Scientist: The target is a bacterial transcriptional regulator of the HxlR family, with this sequence: MTSNPPVWNVMLDTCPSRTSLARIANKWTAMIVIALSEGPARFGTVRHAVGGISGKVLASTLRDLERDGILTRTAFDEMPPRVEYELTPLGQTLREPLMALGLWAEQHIEEVLGARDAFDDRRSDETGSTPESEKLPRRGL

The starting design is a 65-residue minibinder: PNISEEDQKIIDAGIEAMKEVKEPPSEEEKKIVRESIKVVEKYYSKDSKFKIDFKDQADYVLSLN

Here is the predicted structure of the unmutated complex.
Amino acid sequence: MTSNPPVWNVMLDTCPSRTSLARIANKWTAMIVIALSEGPARFGTVRHAVGGISGKVLASTLRDLERDGILTRTAFDEMPPRVEYELTPLGQTLREPLMALGLWAEQHIEEVLGARDAFDDRRSDETGSTPESEKLPRRGL
Amino acid sequence: PNISEEDQKIIDAGIEAMKEVKEPPSEEEKKIVRESIKVVEKYYSKDSKFKIDFKDQADYVLSLN
């Protein structure tokens, strides 16, 4: 009676898929996956592509992604050693959803910042005037 | 490049400290790597494949904790 695989549901607090979702929701994961989308890359290449990431955070994130089977680390027999990171087939399945999240963020950041400013202005003082962006139709731009 | 015998030993020690890094390196191993970088910087141009590879692996090793 235990031969059927479990039905996983991220909305349940006992579902282990939540741990994978949490790792994937890490902003560094998205940027690393995007940086590796064009093929294998060295540590320094990924670090340069992901602006602002520290070496320590990159190293630990790469190790976690390797542990989860999202990427592989290949050490070539050279002097000094050459090491490359490459998305696995499992990791490649993340490219489109993570790129879509990045695109959403880029496309909507002005609207998000506008809403944030309006919220902050209402709490601080006299930004009672309605920001123009909240009234303008988006068509015609 | 014409590397002194003493400086070549420093480079070789750095390569050895970087060869197998599944564990975080000790502080002494990190010191060896940092010293080897200085010697590689002294002898190799920035466009050298050897220097690029060396510094890439060193950046990774020094980032471990």

Where do they meet?

Colleague: Every structure and outcome here is computed, with no binding measurements behind it. The binder works mainly through its third helix. The site runs from the target's Glu78 to Pro81 loop, across Arg42, Phe43 and Gly44, to a helix bearing Gly55, Lys56, Ala59 and Arg63.

Scientist: Take Y60D. The binder's Tyr60, in helix 3, rests against target Phe43 and Arg73. Does the variant retain, exceed or fall short of the starting design's predicted binding?

Colleague: It falls far short, and the start stays best. No reliable pose emerges. Aspartate is short and charged, so it probably cannot cover the surface that the aromatic ring does.

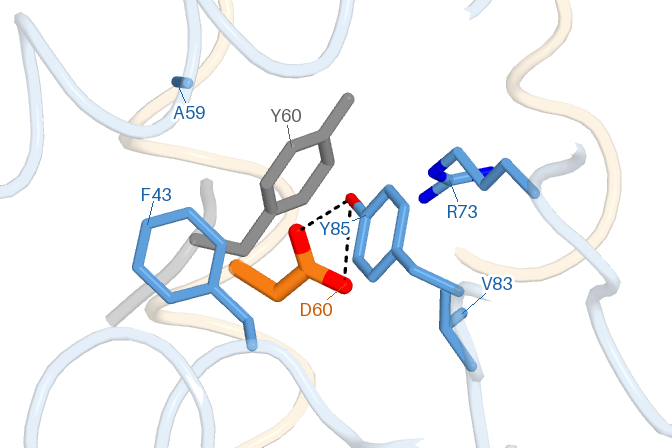
Y60D near target Phe43 and Arg73, with the old side chain gray, the new one orange and target residues blue. The close-ups each come from a single predicted structure, whose polar contacts are dashed; the text counts only contacts that most of the models share.

Scientist: Next come F54P, D56E, D59E and L64M. In helix 3, binder Phe54 touches target Pro80, Asp56 meets target Arg42 and hydrogen-bonds to the Gly44 backbone, and Asp59 touches target Phe43 and pairs with Arg47. The binder's loop residue Leu64 grazes target Ala59. True or false: predicted binding stays about equal?

Colleague: False; it is far worse, with no dependable placement. Proline may disrupt the helix, and the longer acids may overshoot their partners, but these effects cannot be separated.

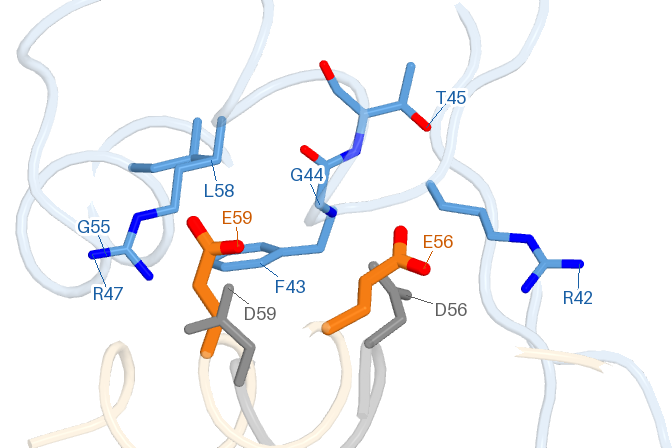
D56E and D59E, overlaid on the earlier pose, near target Arg42, Phe43, Gly44 and Arg47.

Scientist: D53W and D59W replace helix 3 aspartates that form salt bridges with target Arg42 and Arg47, respectively. Which way does predicted binding move?

Colleague: Sharply downward, and the pose is uncertain. Two bulky rings may crowd the site while giving up both charge pairs.

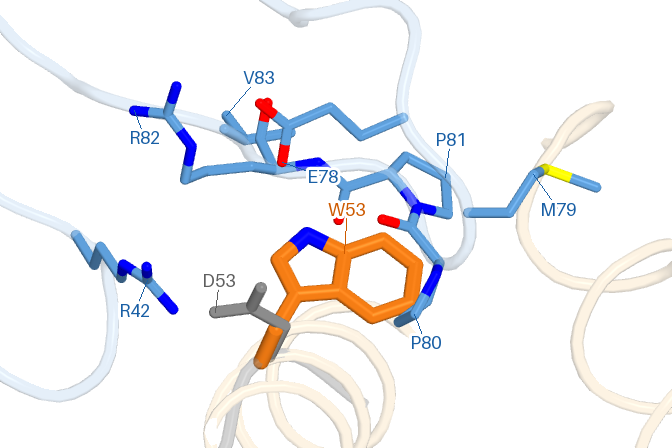
D53W, overlaid on the earlier pose, beside target Arg42, Glu78 and Pro80.

Scientist: Now F50Y, D53N, D59Y and S63N, all in helix 3. Binder Phe50 lies on target Pro80, and Ser63 on target Gly55. Binder Asp53 pairs with target Arg42 but sits near the like-charged Glu78, while binder Asp59 meets target Phe43 and Arg47. Is the set predicted to enhance affinity, reduce it or leave it alone?

Colleague: To enhance it, making this the best design so far. Binder Tyr50 covers target Met79 and Pro80. Binder Asn53 hydrogen-bonds to target Glu78 and the Pro80 backbone, nestling against Pro80 through Arg82. Binder Tyr59 touches target Phe43, and Asn63 hydrogen-bonds to the target's Lys56 backbone. Target Arg42 now pairs with binder Asp56 and touches Ile52. Turning a repulsion into a hydrogen bond plausibly helps, though no single swap can take the credit. All four carry forward.

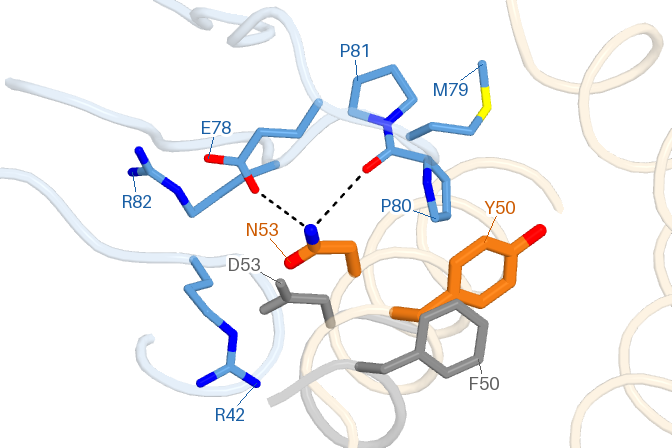
D53N and F50Y beside target Glu78, Met79, Pro80 and Pro81.

Scientist: L64E changes the binder's loop leucine, now lying against target Ala59 and Arg63. Does it match, beat or trail the best design so far?

Colleague: It trails in predicted binding, so leucine stays. Binder Glu64 makes a backbone-to-backbone hydrogen bond with target Lys56, and Tyr60 gains target Arg63 and Tyr85. But binder Asn63 loses its hydrogen bond, Tyr59 leaves target Phe43, and Asn65 leaves target Lys56. The nonpolar leucine probably helps seat this end.

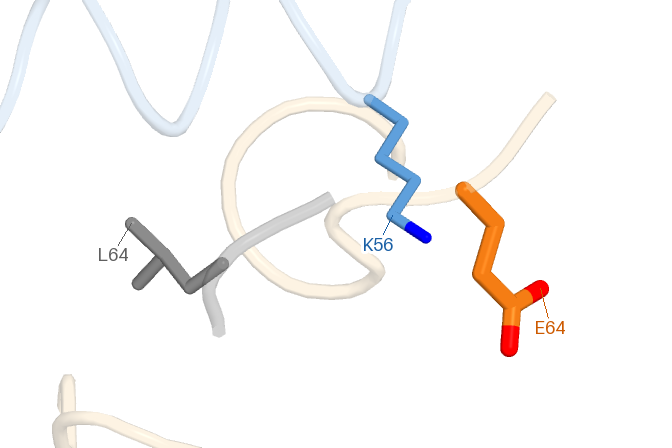
L64E near target Lys56, with the old binder overlaid on the new pose.

Scientist: N53L replaces the binder asparagine bonded to target Glu78 and Pro80. Suppose I claim that modelled binding is about the same.

Colleague: That would be false; it is much worse, with no trustworthy pose. Leucine is similar in size, but its side chain cannot hydrogen-bond, which suggests that filling the space is not enough.

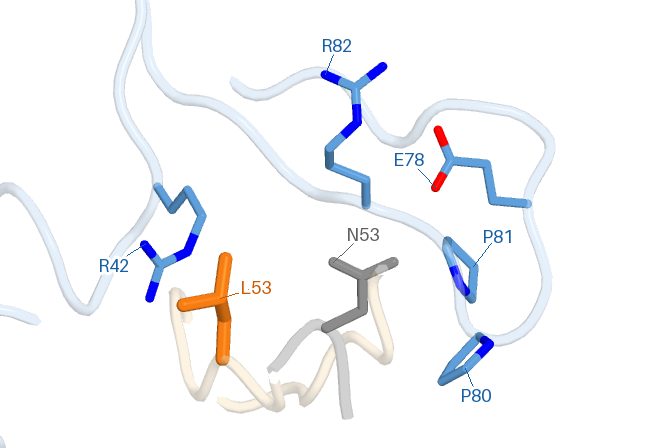
N53L, overlaid on the earlier pose, near target Glu78, Pro80 and Arg82.

Scientist: Consider E23D, K49E, N53Q and F54L. The binder's loop residue Glu23 brushes target Arg63. In helix 3, Lys49 grazes target Glu78, Asn53 bonds to that same loop, and Phe54 rests on target Pro80. What is the direction of change?

Colleague: Steeply downward for predicted binding, and the contacts are unresolved. Glutamine may be too long, and binder Glu49 may repel target Glu78, but the blame cannot be assigned.

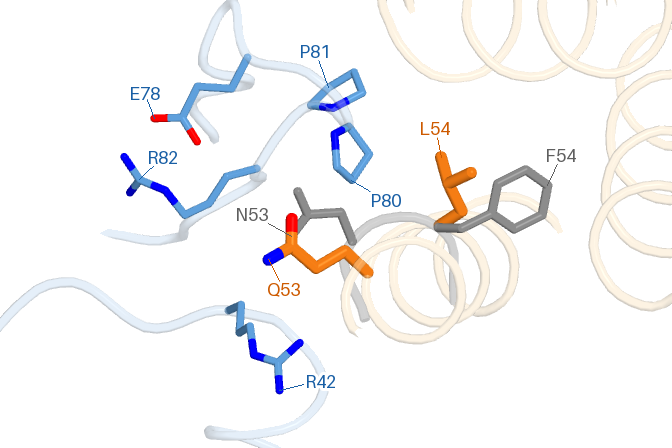
N53Q and F54L beside target Glu78, Pro80 and Pro81.

Scientist: How would you categorise I15F, V21F, E23A and D56L? Binder Ile15, in helix 1, touches target Met79, and its loop residues Val21 and Glu23 skim target Arg63. Binder Asp56 engages target Arg42, Phe43 and Gly44.

Colleague: As strongly affinity-reducing in the prediction, without a settled pose. Leucine can make neither the salt bridge nor the hydrogen bond of Asp56, a likely cost, although the other swaps may contribute.

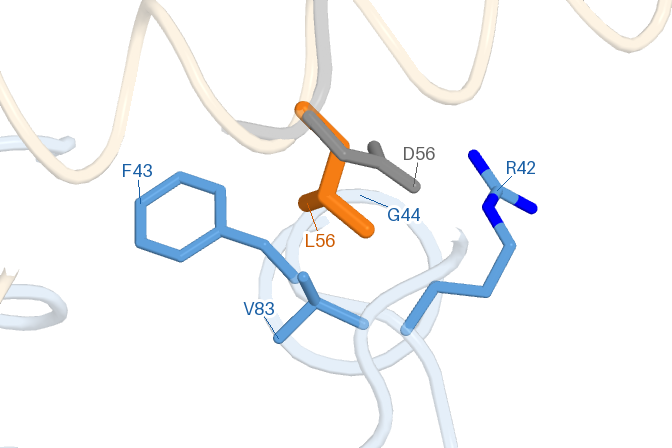
D56L, overlaid on the earlier pose, near target Arg42, Phe43 and Gly44.

Scientist: N63Q lengthens the binder asparagine that lies on target Gly55 and bonds to the Lys56 backbone. Does predicted binding hold, rise or fall short?

Colleague: It falls well short, and the binder has no clear placement. The amide is preserved, so the extra carbon probably spoils a close fit against the target's backbone.

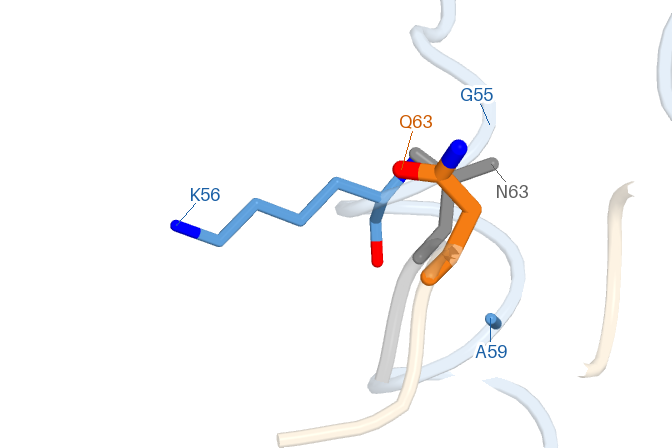
N63Q beside target Gly55, Lys56 and Ala59.

Scientist: Take Y60A, N63Y, L64Y and N65E. Binder Tyr60 contacts target Phe43, Ala59 and Arg73. Binder Asn63 and the terminal Asn65 meet target Lys56, and Leu64 meets target Ala59 and Arg63. About equal to the best design so far, true or false?

Colleague: False; predicted binding is far weaker, with no convincing complex. Removing one ring while adding two nearby may leave both a gap and crowding.

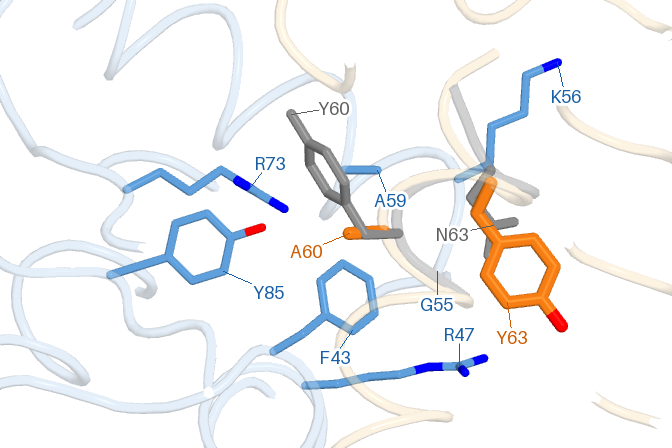
Y60A and N63Y among target Phe43, Gly55, Lys56 and Arg73.

Scientist: N63T puts threonine in place of that binder asparagine beside target Gly55 and Lys56. Up, down or unchanged?

Colleague: Computed binding goes a long way down, and the pose is unreliable. Threonine is polar, but shorter and branched near the backbone. Together with glutamine, it suggests that asparagine's particular reach matters.

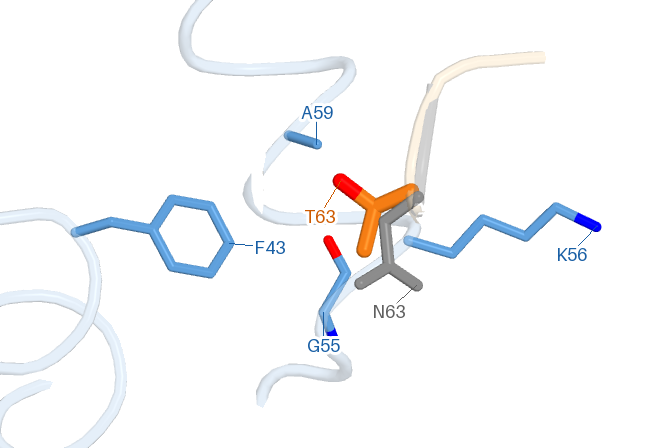
N63T, overlaid on the earlier pose, near target Gly55 and Lys56.

Scientist: Now K22E, Y50N, F54T and Y59R. The binder's loop residue Lys22 just reaches target Arg63. Its Tyr50 covers target Met79 and Pro80, its Phe54 shares Pro80, and its Tyr59 meets target Phe43. Enhancing, reducing or neutral?

Colleague: Predicted affinity is greatly reduced, and no firm pose appears. Three aromatic rings go at once. Such rings fit well against proline, so uncovering target Pro80 is one plausible cause.

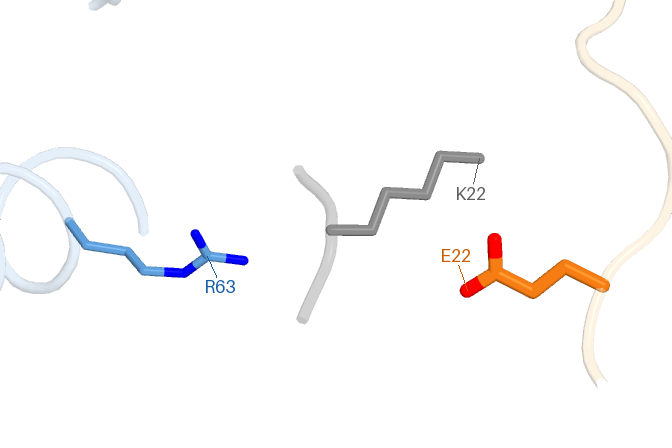
K22E, overlaid on the earlier pose, near target Arg63.

Scientist: N53K puts a positive charge where the binder's asparagine bonds to target Glu78 and Pro80. Does it retain, exceed or fall short of the predicted binding we have?

Colleague: It falls far short, leaving the interface undefined. Lysine could in principle pair with glutamate, but it is probably too long to reproduce asparagine's fit against the loop.

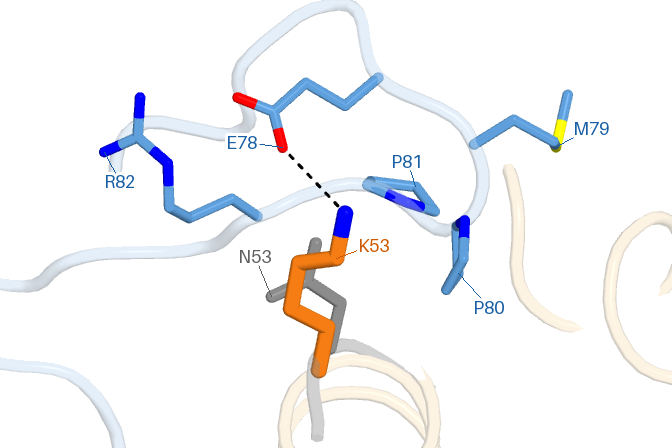
N53K beside the target stretch from Glu78 to Arg82.

Scientist: D56E, on its own, keeps the charge of the binder aspartate that pairs with target Arg42 and bonds to the Gly44 backbone. Is it true that modelled binding stays level?

Colleague: No, it is far worse, with no secure pose. Charge alone seems insufficient. The shorter acid probably reaches both partners in a way that glutamate cannot.

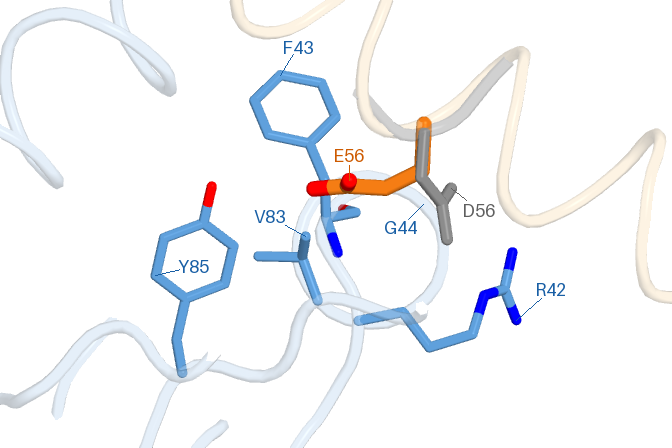
D56E, overlaid on the earlier pose, beside target Arg42, Phe43 and Gly44.

Scientist: K22S and Y60S change binder Lys22, at the edge of target Arg63, and binder Tyr60, against target Phe43, Ala59 and Arg73. Which direction?

Colleague: Expected binding deteriorates sharply, and the placement is doubtful. The lost ring is the likelier cause, since Y60D alone fares similarly, but this pair does not isolate it.

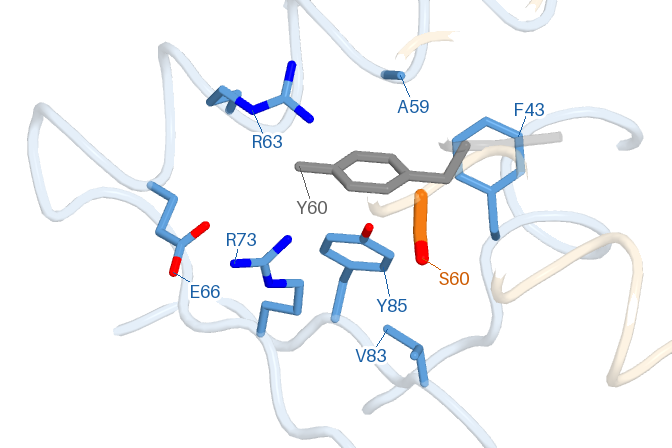
Y60S among target Phe43, Ala59, Arg73 and Tyr85.

Scientist: K55S replaces a lysine in the binder's helix 3 that has no consistent contact with the target. Which category?

Colleague: Affinity-enhancing, by prediction, so Ser55 joins the best design so far. The serine makes no lasting contact either, though binder Tyr60 gains target Tyr85. The effect may be indirect; the contacts do not really explain it.

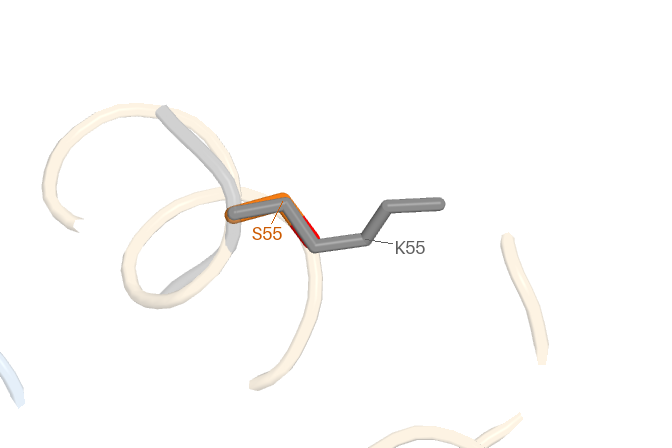
K55S, with no target residue close enough to be drawn.

Scientist: Next are I52V, F54Y, L62V and L64R. In helix 3, binder Ile52 touches target Arg42, Phe54 touches target Pro80, and Leu62 has no regular target partner. Binder Leu64 lies on target Ala59 and Arg63. True or false: about equal?

Colleague: False; the variant is predicted to bind far worse and cannot be placed reliably. Binder Arg64 might repel target Arg63. Since glutamate there also hurts, losing leucine's nonpolar contact is another candidate, as are the other swaps.

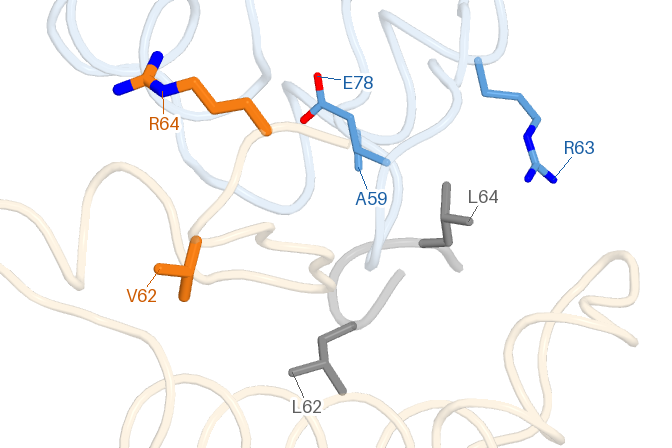
L64R and L62V, overlaid on the earlier pose, with target Ala59 and Arg63.

Scientist: E23D and K51Y shorten the binder's loop glutamate that brushes target Arg63, and replace a helix 3 lysine with no stable target contact. Does predicted binding stay about the same?

Colleague: No, it is far better, and both swaps are kept. Binder Asp23 lies against target Arg63 and forms a salt bridge, while binder Gln57 gains a hydrogen bond to the target's Pro81 backbone. Binder Tyr51 has no persistent contact. The salt bridge is an attractive explanation, but neither swap appears alone. E23D also belongs to an earlier losing set, so a poor combination need not condemn each member.

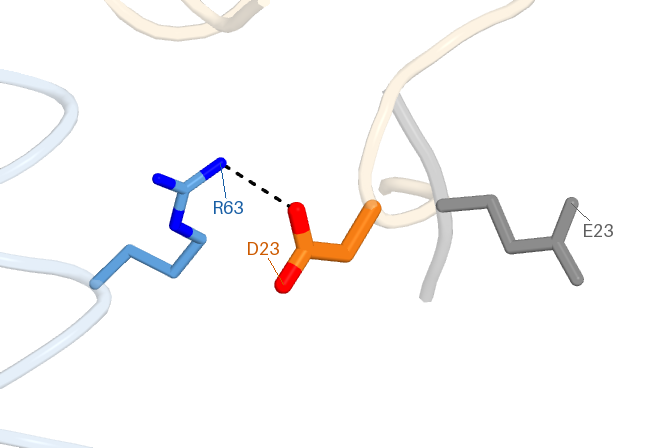
E23D beside target Arg63.

Scientist: Which design is best overall?

Colleague: That last variant, predicted to bind far better than the start, with a confidently modelled interface. It carries E23D, F50Y, K51Y, D53N, K55S, D59Y and S63N: PNISEEDQKIIDAGIEAMKEVKDPPSEEEKKIVRESIKVVEKYYSKDSKYYINFSDQAYYVLNLN

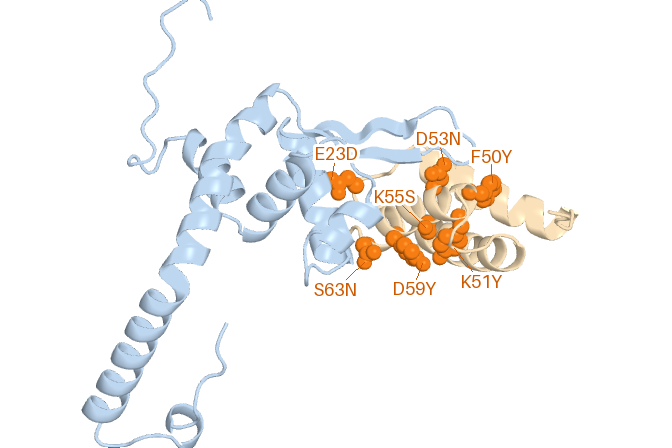
The final complex, with the target pale blue, the binder pale orange and side chains that differ from the start as orange spheres.

Scientist: So what does this target want from a binder?

Colleague: The predictions favor short polar side chains with just the right reach. Single swaps support three on the binder: Asn53 for target Glu78 and the Pro80 backbone, Asp56 for target Arg42 and the Gly44 backbone, and Asn63 for the target's Lys56 backbone.

Around these, they favor an aromatic ring at binder position 60, against target Phe43, Ala59, Arg73 and Tyr85, and a nonpolar Leu64 against target Ala59 and Arg63. With less certainty, because the evidence comes from combined swaps, they favor rings at binder positions 50 and 54 over target Pro80, and an aspartate at 23 facing target Arg63.

They argue against stripping away those rings, putting a charge at binder position 64, or changing the length or chemistry of Asn53, Asp56 and Asn63. At the last two, even one extra carbon is predicted to be very costly.